The target is a DUF5405 domain-containing protein from Enterobacter.

Target sequence: MKLNIEVGSKYVITGTKFDLVLSEKKTVTDEKSKNFGNEIVSRLGYFSTFDKLVKELCHKEILESEAQSLAELKTHIDDLSIELAEGVNDFLERAQ

Starting binder sequence: EEEEEEEEKEMLKELAEGIEKGADKLIKEAKKELKKFVKDEDEVEKIVSKPQKRFAKLLDAVKAAISS

Computed backbone of the complex, before any changes:
Amino acid sequence: MKLNIEVGSKYVITGTKFDLVLSEKKTVTDEKSKNFGNEIVSRLGYFSTFDKLVKELCHKEILESEAQSLAELKTHIDDLSIELAEGVNDFLERAQ
Amino acid sequence: EEEEEEEEKEMLKELAEGIEKGADKLIKEAKKELKKFVKDEDEVEKIVSKPQKRFAKLLDAVKAAISS
């Protein structure tokens, strides 16, 4: 069984239990690119365990968001938790 | 043979462990950032309680999938 968990529209987690890959989905905005307007997948890192991957995802989403208010930070935390939970649940339904 | 079902259950067990540990790390990082805005530890715990409950329910769902 191969892992495939989509976290919102921005991230996908793939791989096997021994080699996890976190990737970012991006829409190409360079009008000169042949991929303009298309979604590409950019690999962010490799992880040996799911918890290490989640830590990196949290760092990227929470810290790099540069939240300037409590309200913004609360929203980022909640959204990440929702999207991750939904991604895992969707994977479980497909695995059944 | 039954080997594919055993491998699937083993993967789900690894996922459950990963979710439990990953949730702890998410909450820990979230608390760290929240403390930049909120000094009251009880308020920080209140804010993270919602994600914590969400992950607890998720862990139950993974464990149920293992049992079926």
């Amino acid at each position: 069984m191969k892992l495939n968990i989509e976290v919102g529209s921005k991230y996908v987690i793939t791989g096997t239990k021994f080699d996890l890959v976190l990737s970012e989905k991006k829409t190409v905005t360079d009008e000169k690119s042949k991929n303009f307007g298309n979604e590409i997948v950019s690999r962010l890192g490799y992880f040996s365990t799911f918890d290490k991957l989640v830590k990196e995802l949290c760092h990227k989403e929470i810290l790099e968001s540069e939240a300037q208010s409590l309200a913004e930070l609360k929203t980022h935390i909640d959204d990440l938790s929702i999207e991750l939970a939904e991604g895992v649940n969707d994977f479980l339904e497909r695995a059944q | 043979e039954e080997e594919e079902e055993e491998e699937e259950k083993e993967m789900l067990k690894e996922l459950a462990e990963g979710i439990e540990k990953g949730a702890d790390k998410l909450i820990k990082e979230a608390k760290k950032e929240l403390k930049k805005f909120v000094k009251d530890e009880d308020e920080v715990e209140k804010i993270v309680s919602k994600p914590q409950k969400r992950f607890a329910k998720l862990l139950d769902a993974v464990k149920a999938a293992i049992s079926s």

All structures and binding effects described here are predictions, not measurements.

## Design 1

The predicted binding outlook for L12R + L15M + I19T is strongly negative. In the starting binder, our first working design, these positions all lie in helix 1. L15 packs against target F50 and F91, L12 grazes target L92, and I19 grazes target F50 and V88. The mutant has no reliably modelled complex. Charged arginine and polar threonine probably suit this hydrophobic patch poorly.

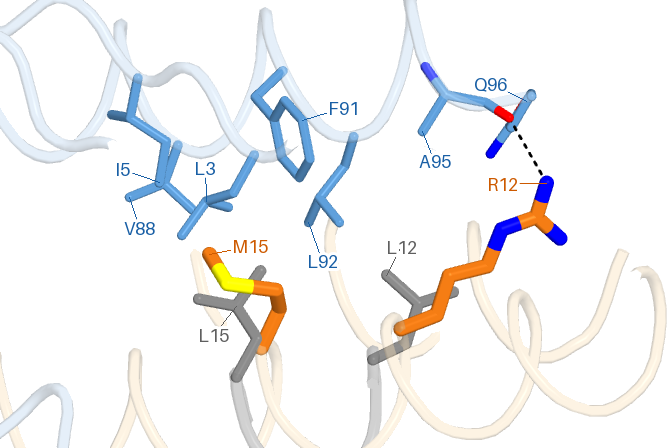
Binder L15M and L12R near target V88, F91 and L92, with old side chains gray, new ones orange and target residues blue. These views use one predicted model apiece and draw its polar contacts as dashes; a bond that most other predictions lack is treated as absent in the text.

## Design 2

With G18E + S68A, the binder likely ranks alongside the working design, which stays in place. G18, in helix 1, only brushes target F50 and D51; glutamate packs against F50 and hydrogen-bonds to its backbone. At the binder's tail, A68 gives up a faint contact with target Q96. Binder L15 also loses target F50, so gains and losses may cancel.

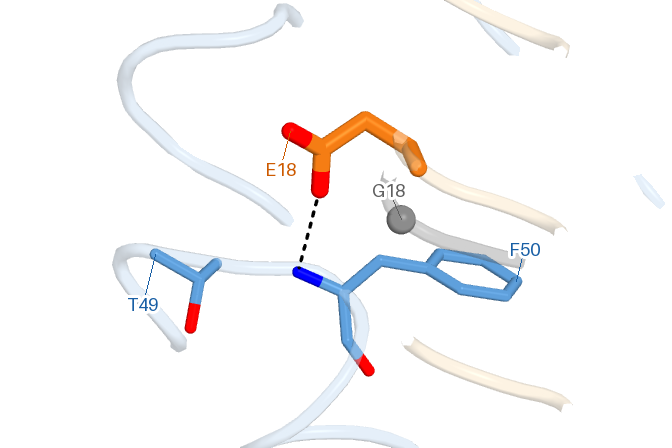
Binder G18E beside target T49 and F50.

## Design 3

Introduce L15I + A65G and predicted binding declines. Isoleucine keeps target F91 but loses F50, perhaps because branching near the backbone changes its reach. In helix 2, glycine drops alanine's light touch on target L92 and may loosen the helix. Either mutation could be responsible, and neither is kept.

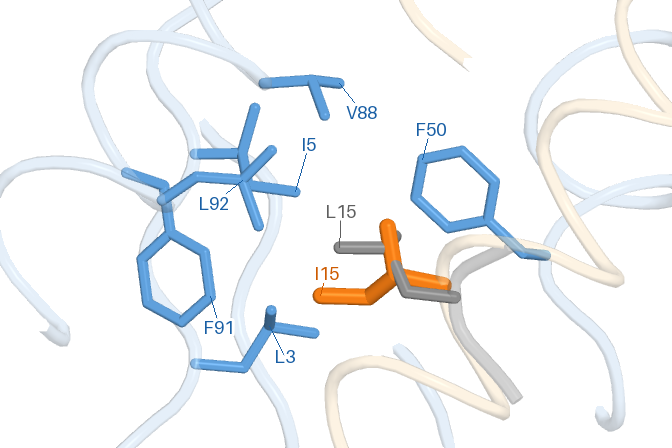
Binder L15I among target L3, F50, F91 and L92.

## Design 4

L15S + K36V hurts predicted binding badly, and no dependable complex emerges. Binder K36, in helix 1, has no lasting target contact to lose, so suspicion falls on position 15. Serine is small and polar, a poor substitute for leucine against the rings of target F50 and F91.

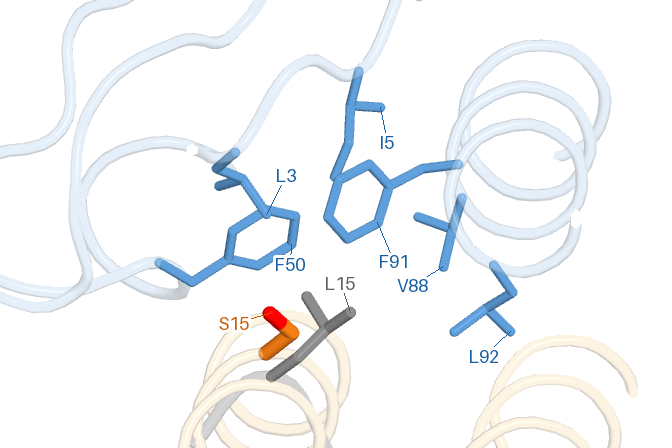
Binder L15S, overlaid on the earlier design's pose, near target F50, V88 and F91.

## Design 5

For G22R + F37I, the computed outlook is very poor, with no trustworthy placement on the target. Binder G22 lies close to target D51 and V54, where arginine may not fit despite its complementary charge. F37, late in helix 1, spreads across target Q68, S69, L70 and L73. Isoleucine is hydrophobic too, but may cover less of that surface.

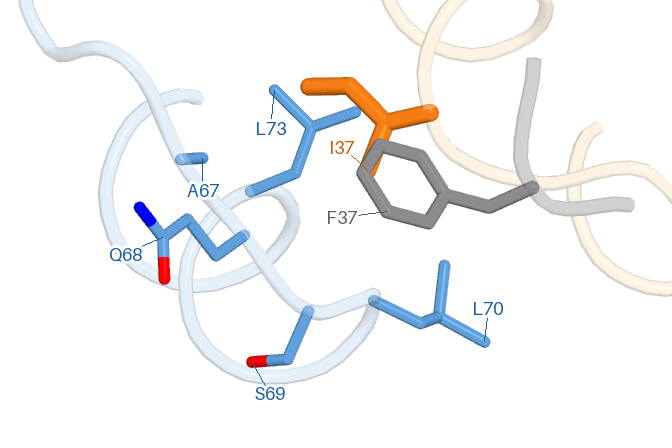
Binder F37I, overlaid on the earlier design's pose, beside target Q68, S69, L70 and L73.

## Design 6

With L34N + V38P, the binder likely ranks far below the working design, and its position becomes uncertain. Binder L34 rests on target L73 and I77, and V38, in the loop after helix 1, on target L70. Asparagine would put a polar amide against hydrocarbon, while proline could distort the turn.

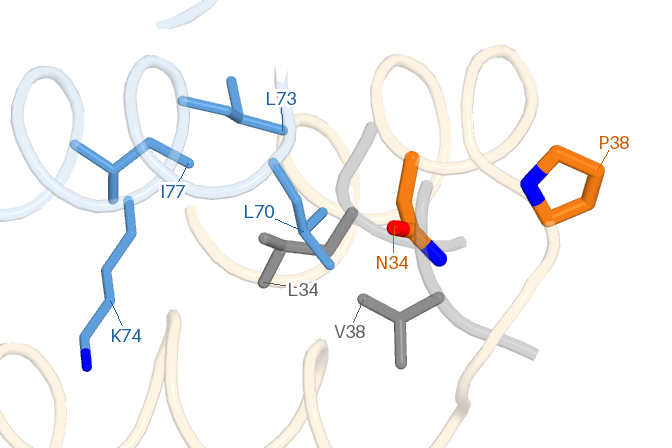
Binder L34N and V38P facing target L70, L73, K74 and I77.

## Design 7

G22K + F37A + K50Y brings a steep drop in predicted binding and no reliable complex. Lysine again places a long chain where binder G22 approaches the target, and alanine removes the ring lying on target L70 and L73. In helix 2, tyrosine removes a positive charge near target D78. Any of these could contribute.

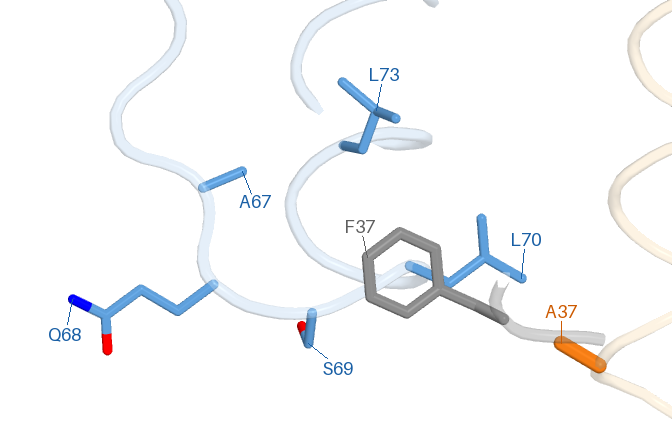
Binder F37A beside target Q68, S69, L70 and L73.

## Design 8

Predicted binding suffers heavily with G18S + F37Q + A61L, leaving no convincing pose. Binder G18 has only light contacts, as does A61, in helix 2 near target N89 and L92. Glutamine makes binder position 37 polar where it meets target leucines. Every F37 replacement so far accompanies a large loss, suggesting that the ring matters, though none is tested alone.

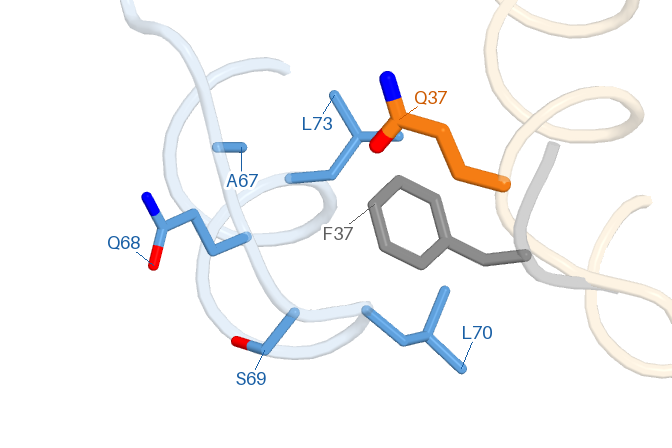
Binder F37Q, overlaid on the earlier design's pose, near target Q68, S69, L70 and L73.

## Design 9

The modelled outlook for L26H + L34G is strongly negative, and the complex cannot be placed with confidence. Binder L26, midway along helix 1, packs against target V54, C58 and L80, a largely nonpolar site that probably disfavors histidine. Glycine also strips away the side chain covering target L73 and I77.

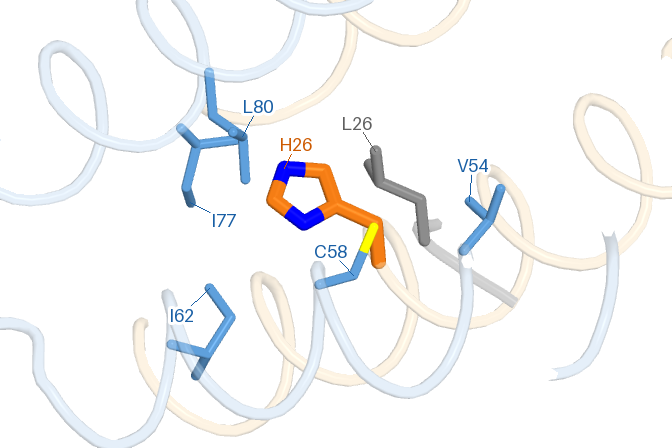
Binder L26H among target V54, C58, I62, I77 and L80.

## Design 10

With A30Q + V62A, the binder is expected to rank far below the working design, again without a dependable pose. Binder A30, in helix 1, sits against target I77, while V62, in helix 2, sits against target L92. Glutamine may crowd one contact as alanine leaves a gap at the other.

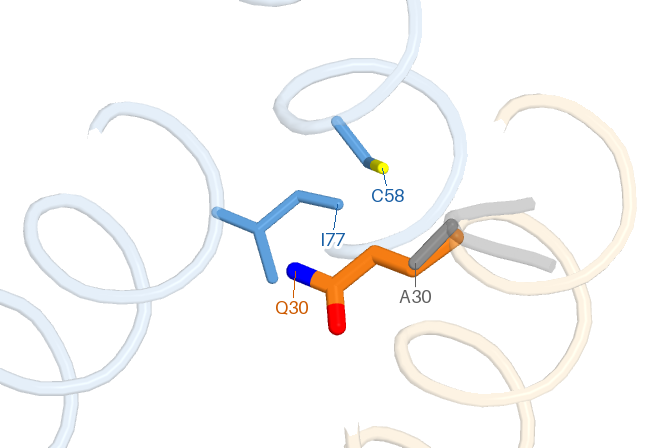
Binder A30Q near target C58 and I77.

## Design 11

Introduce G22P + L26N and predicted binding falls sharply, with no credible complex. Proline lacks the backbone NH that a helix needs and, like arginine and lysine, adds bulk at binder position 22. Asparagine, like histidine, brings polarity to the site formed by target V54, C58 and L80. Both are plausible causes.

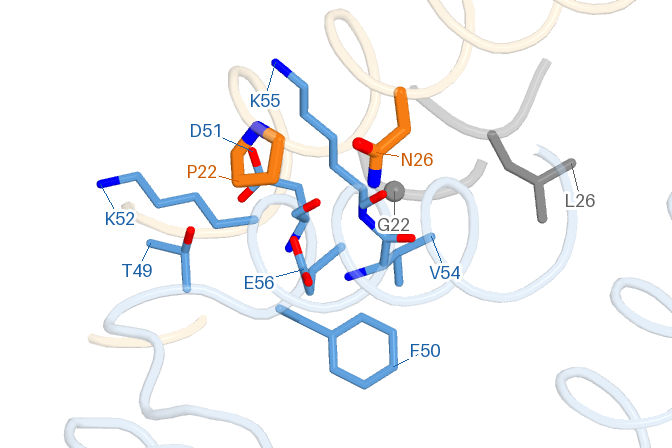
Binder L26N and G22P, overlaid on the earlier design's pose, near target D51, V54 and K55.

## Design 12

L26F + A61N helps predicted binding and becomes the working design. Phenylalanine keeps leucine's contacts with target V54, C58 and L80 and also reaches I77 and S81. Given the histidine and asparagine results, this site seems to favor nonpolar bulk. Meanwhile, binder N61 turns a glancing contact with target N89 into a hydrogen bond, as paired amides readily allow. The two contributions cannot be separated.

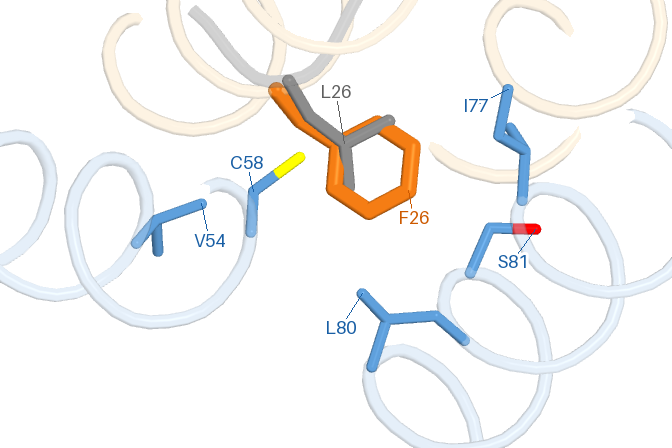
Binder L26F among target V54, C58, I77, L80 and S81.

## Design 13

The predicted outlook for M11F + K25I + E29I is positive, and this helix 1 trio joins the working design. Binder F11 keeps target M1 and L3, trading K2 for the aromatic F91. I25 still packs against target D51 and K55, although lysine's salt bridge to D51 is gone. I29 keeps target C58 and exchanges K55 for hydrophobic I62 and L63.

Elsewhere, binder F26 gains target I62 and L84 while losing V54, and binder L15 loses target F91. Broader nonpolar packing plausibly outweighs the lost charge pair, but no single mutation can take the credit.

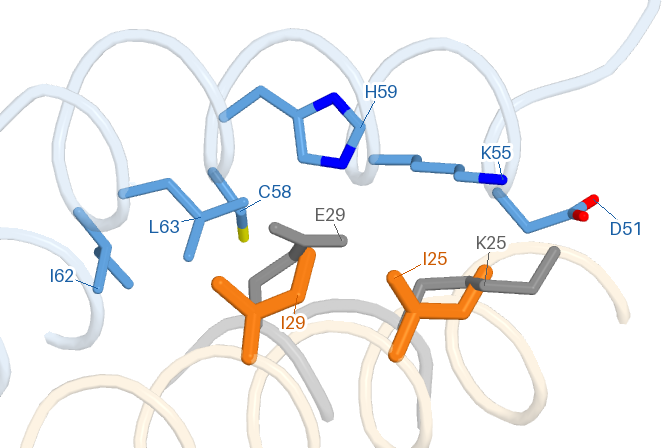
Binder E29I and K25I along target D51, K55, C58, I62 and L63.

## Design 14

With I19F + V62I, the binder likely ranks below the working design, which is retained. Binder F19 packs against target F50, as isoleucine now does, and binder I62 firms up a light contact with target L92. However, binder F26 loses target L84, R54 loses its packing on target S81, and N61 loses its hydrogen bond. The added bulk may shift neighboring contacts.

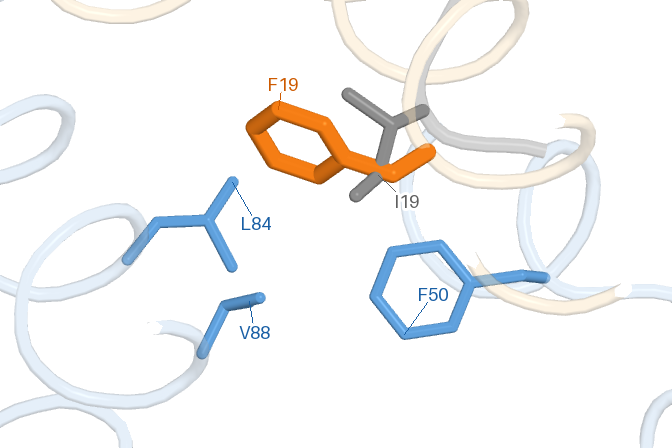
Binder I19F near target F50, L84 and V88.

## Design 15

I19T + F26H + I47R produces a large decline in predicted binding and no reliable pose. Threonine weakens the hydrophobic partner of target F50. Histidine keeps a ring at binder position 26 but makes it polar amid target I62, I77, L80 and L84. In helix 2, arginine replaces an isoleucine resting on target K74 and could be repelled by that lysine.

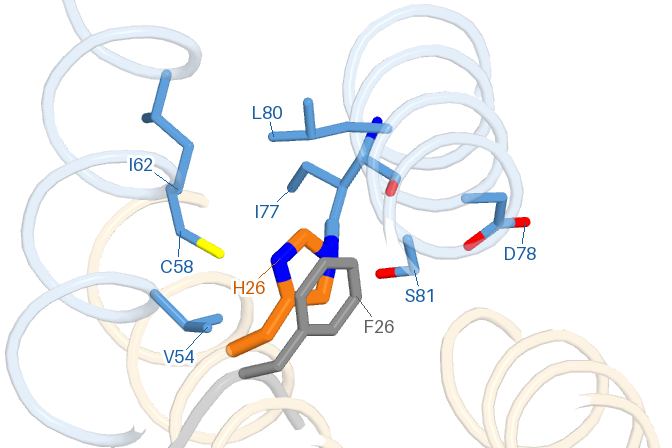
Binder F26H among target C58, I62, I77, L80 and S81.

## Design 16

L58A + V62I neither helps nor hurts predicted binding appreciably, and is not carried forward. Binder L58, in helix 2, packs against target A85 and V88, which alanine only skims. A turn later, binder I62 packs against target V88 and L92, possibly compensating. V62I thus appears tolerable, at least beside a smaller neighbor.

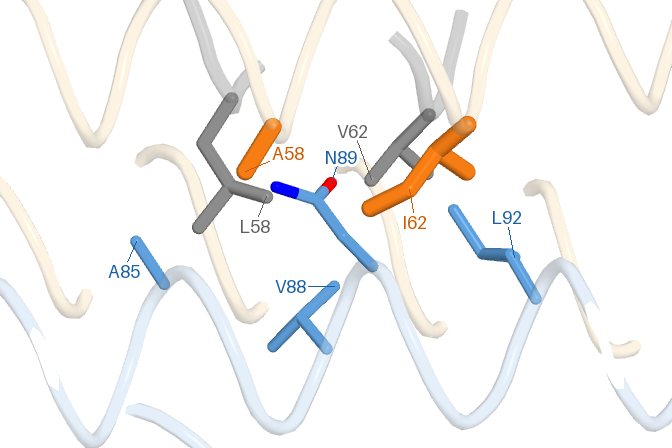
Binder L58A and V62I facing target A85, V88, N89 and L92.

## Design 17

For I19F + K39G, the predicted outlook is negative, and the working design stands. Binder position 39, in the loop, has no stable target contact either way. F19 reaches beyond target F50 to L84 and V88, yet binder F26 again loses target L84, and binder N61 its hydrogen bond to target N89. Both I19F designs share these losses, suggesting that the ring disturbs existing contacts.

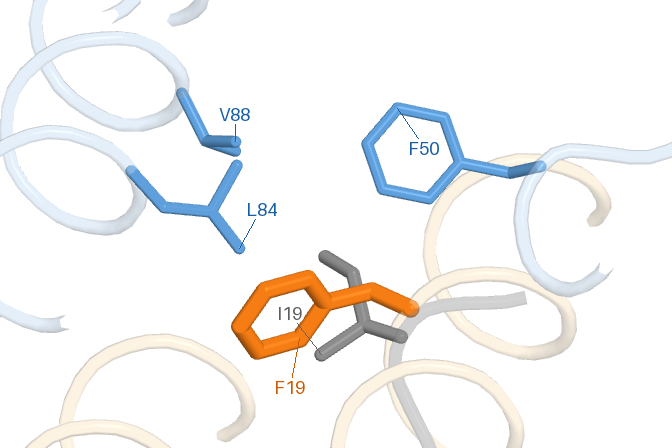
Binder I19F beside target F50, L84 and V88.

## What the predictions favor

Design 13 is the best overall, carrying M11F + K25I + L26F + E29I + A61N. It is predicted to bind far better than the starting binder, with a confidently modelled interface.

Final binder sequence: EEEEEEEEKEFLKELAEGIEKGADIFIKIAKKELKKFVKDEDEVEKIVSKPQKRFAKLLDNVKAAISS

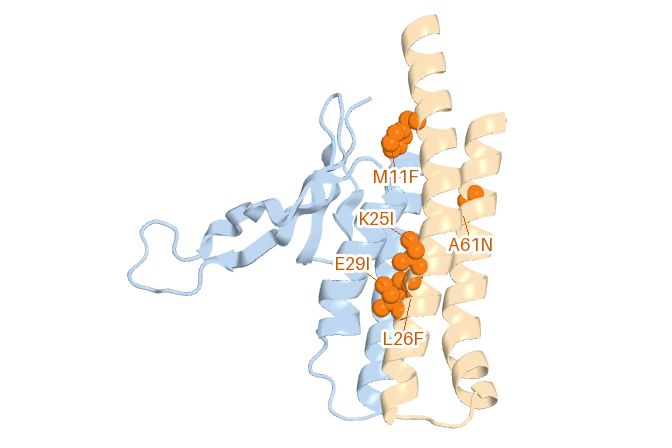
The whole final complex, with the target pale blue, the binder pale orange and side chains that differ from the start as orange spheres.

The predictions favor a long hydrophobic face on binder helix 1. At its center, F26 meets target C58, I62, I77, L80 and L84, with isoleucines nearby at binder positions 25 and 29. Toward one end, binder F11 covers target M1, L3 and F91, while L15 and I19 meet target F50. Toward the other, binder L34, F37 and V38 cover the patch formed by target L70, L73 and I77. Binder positions 22 and 30 appear best kept small.

Helix 2 supplies polar partners: binder K50 and R54 form salt bridges with target D78, R54 hydrogen-bonds to target S81, and N61 to target N89. Binder F55 and L58 add nonpolar packing against target L84 and V88, though position 58 tolerates alanine when 62 is isoleucine.

The changes to avoid appear to be polar side chains at binder positions 15, 19, 26 and 34, loss of the ring at 37, long side chains or proline at 22, and phenylalanine at 19. Because mutations always come in combination here, these preferences are inferred from patterns across designs.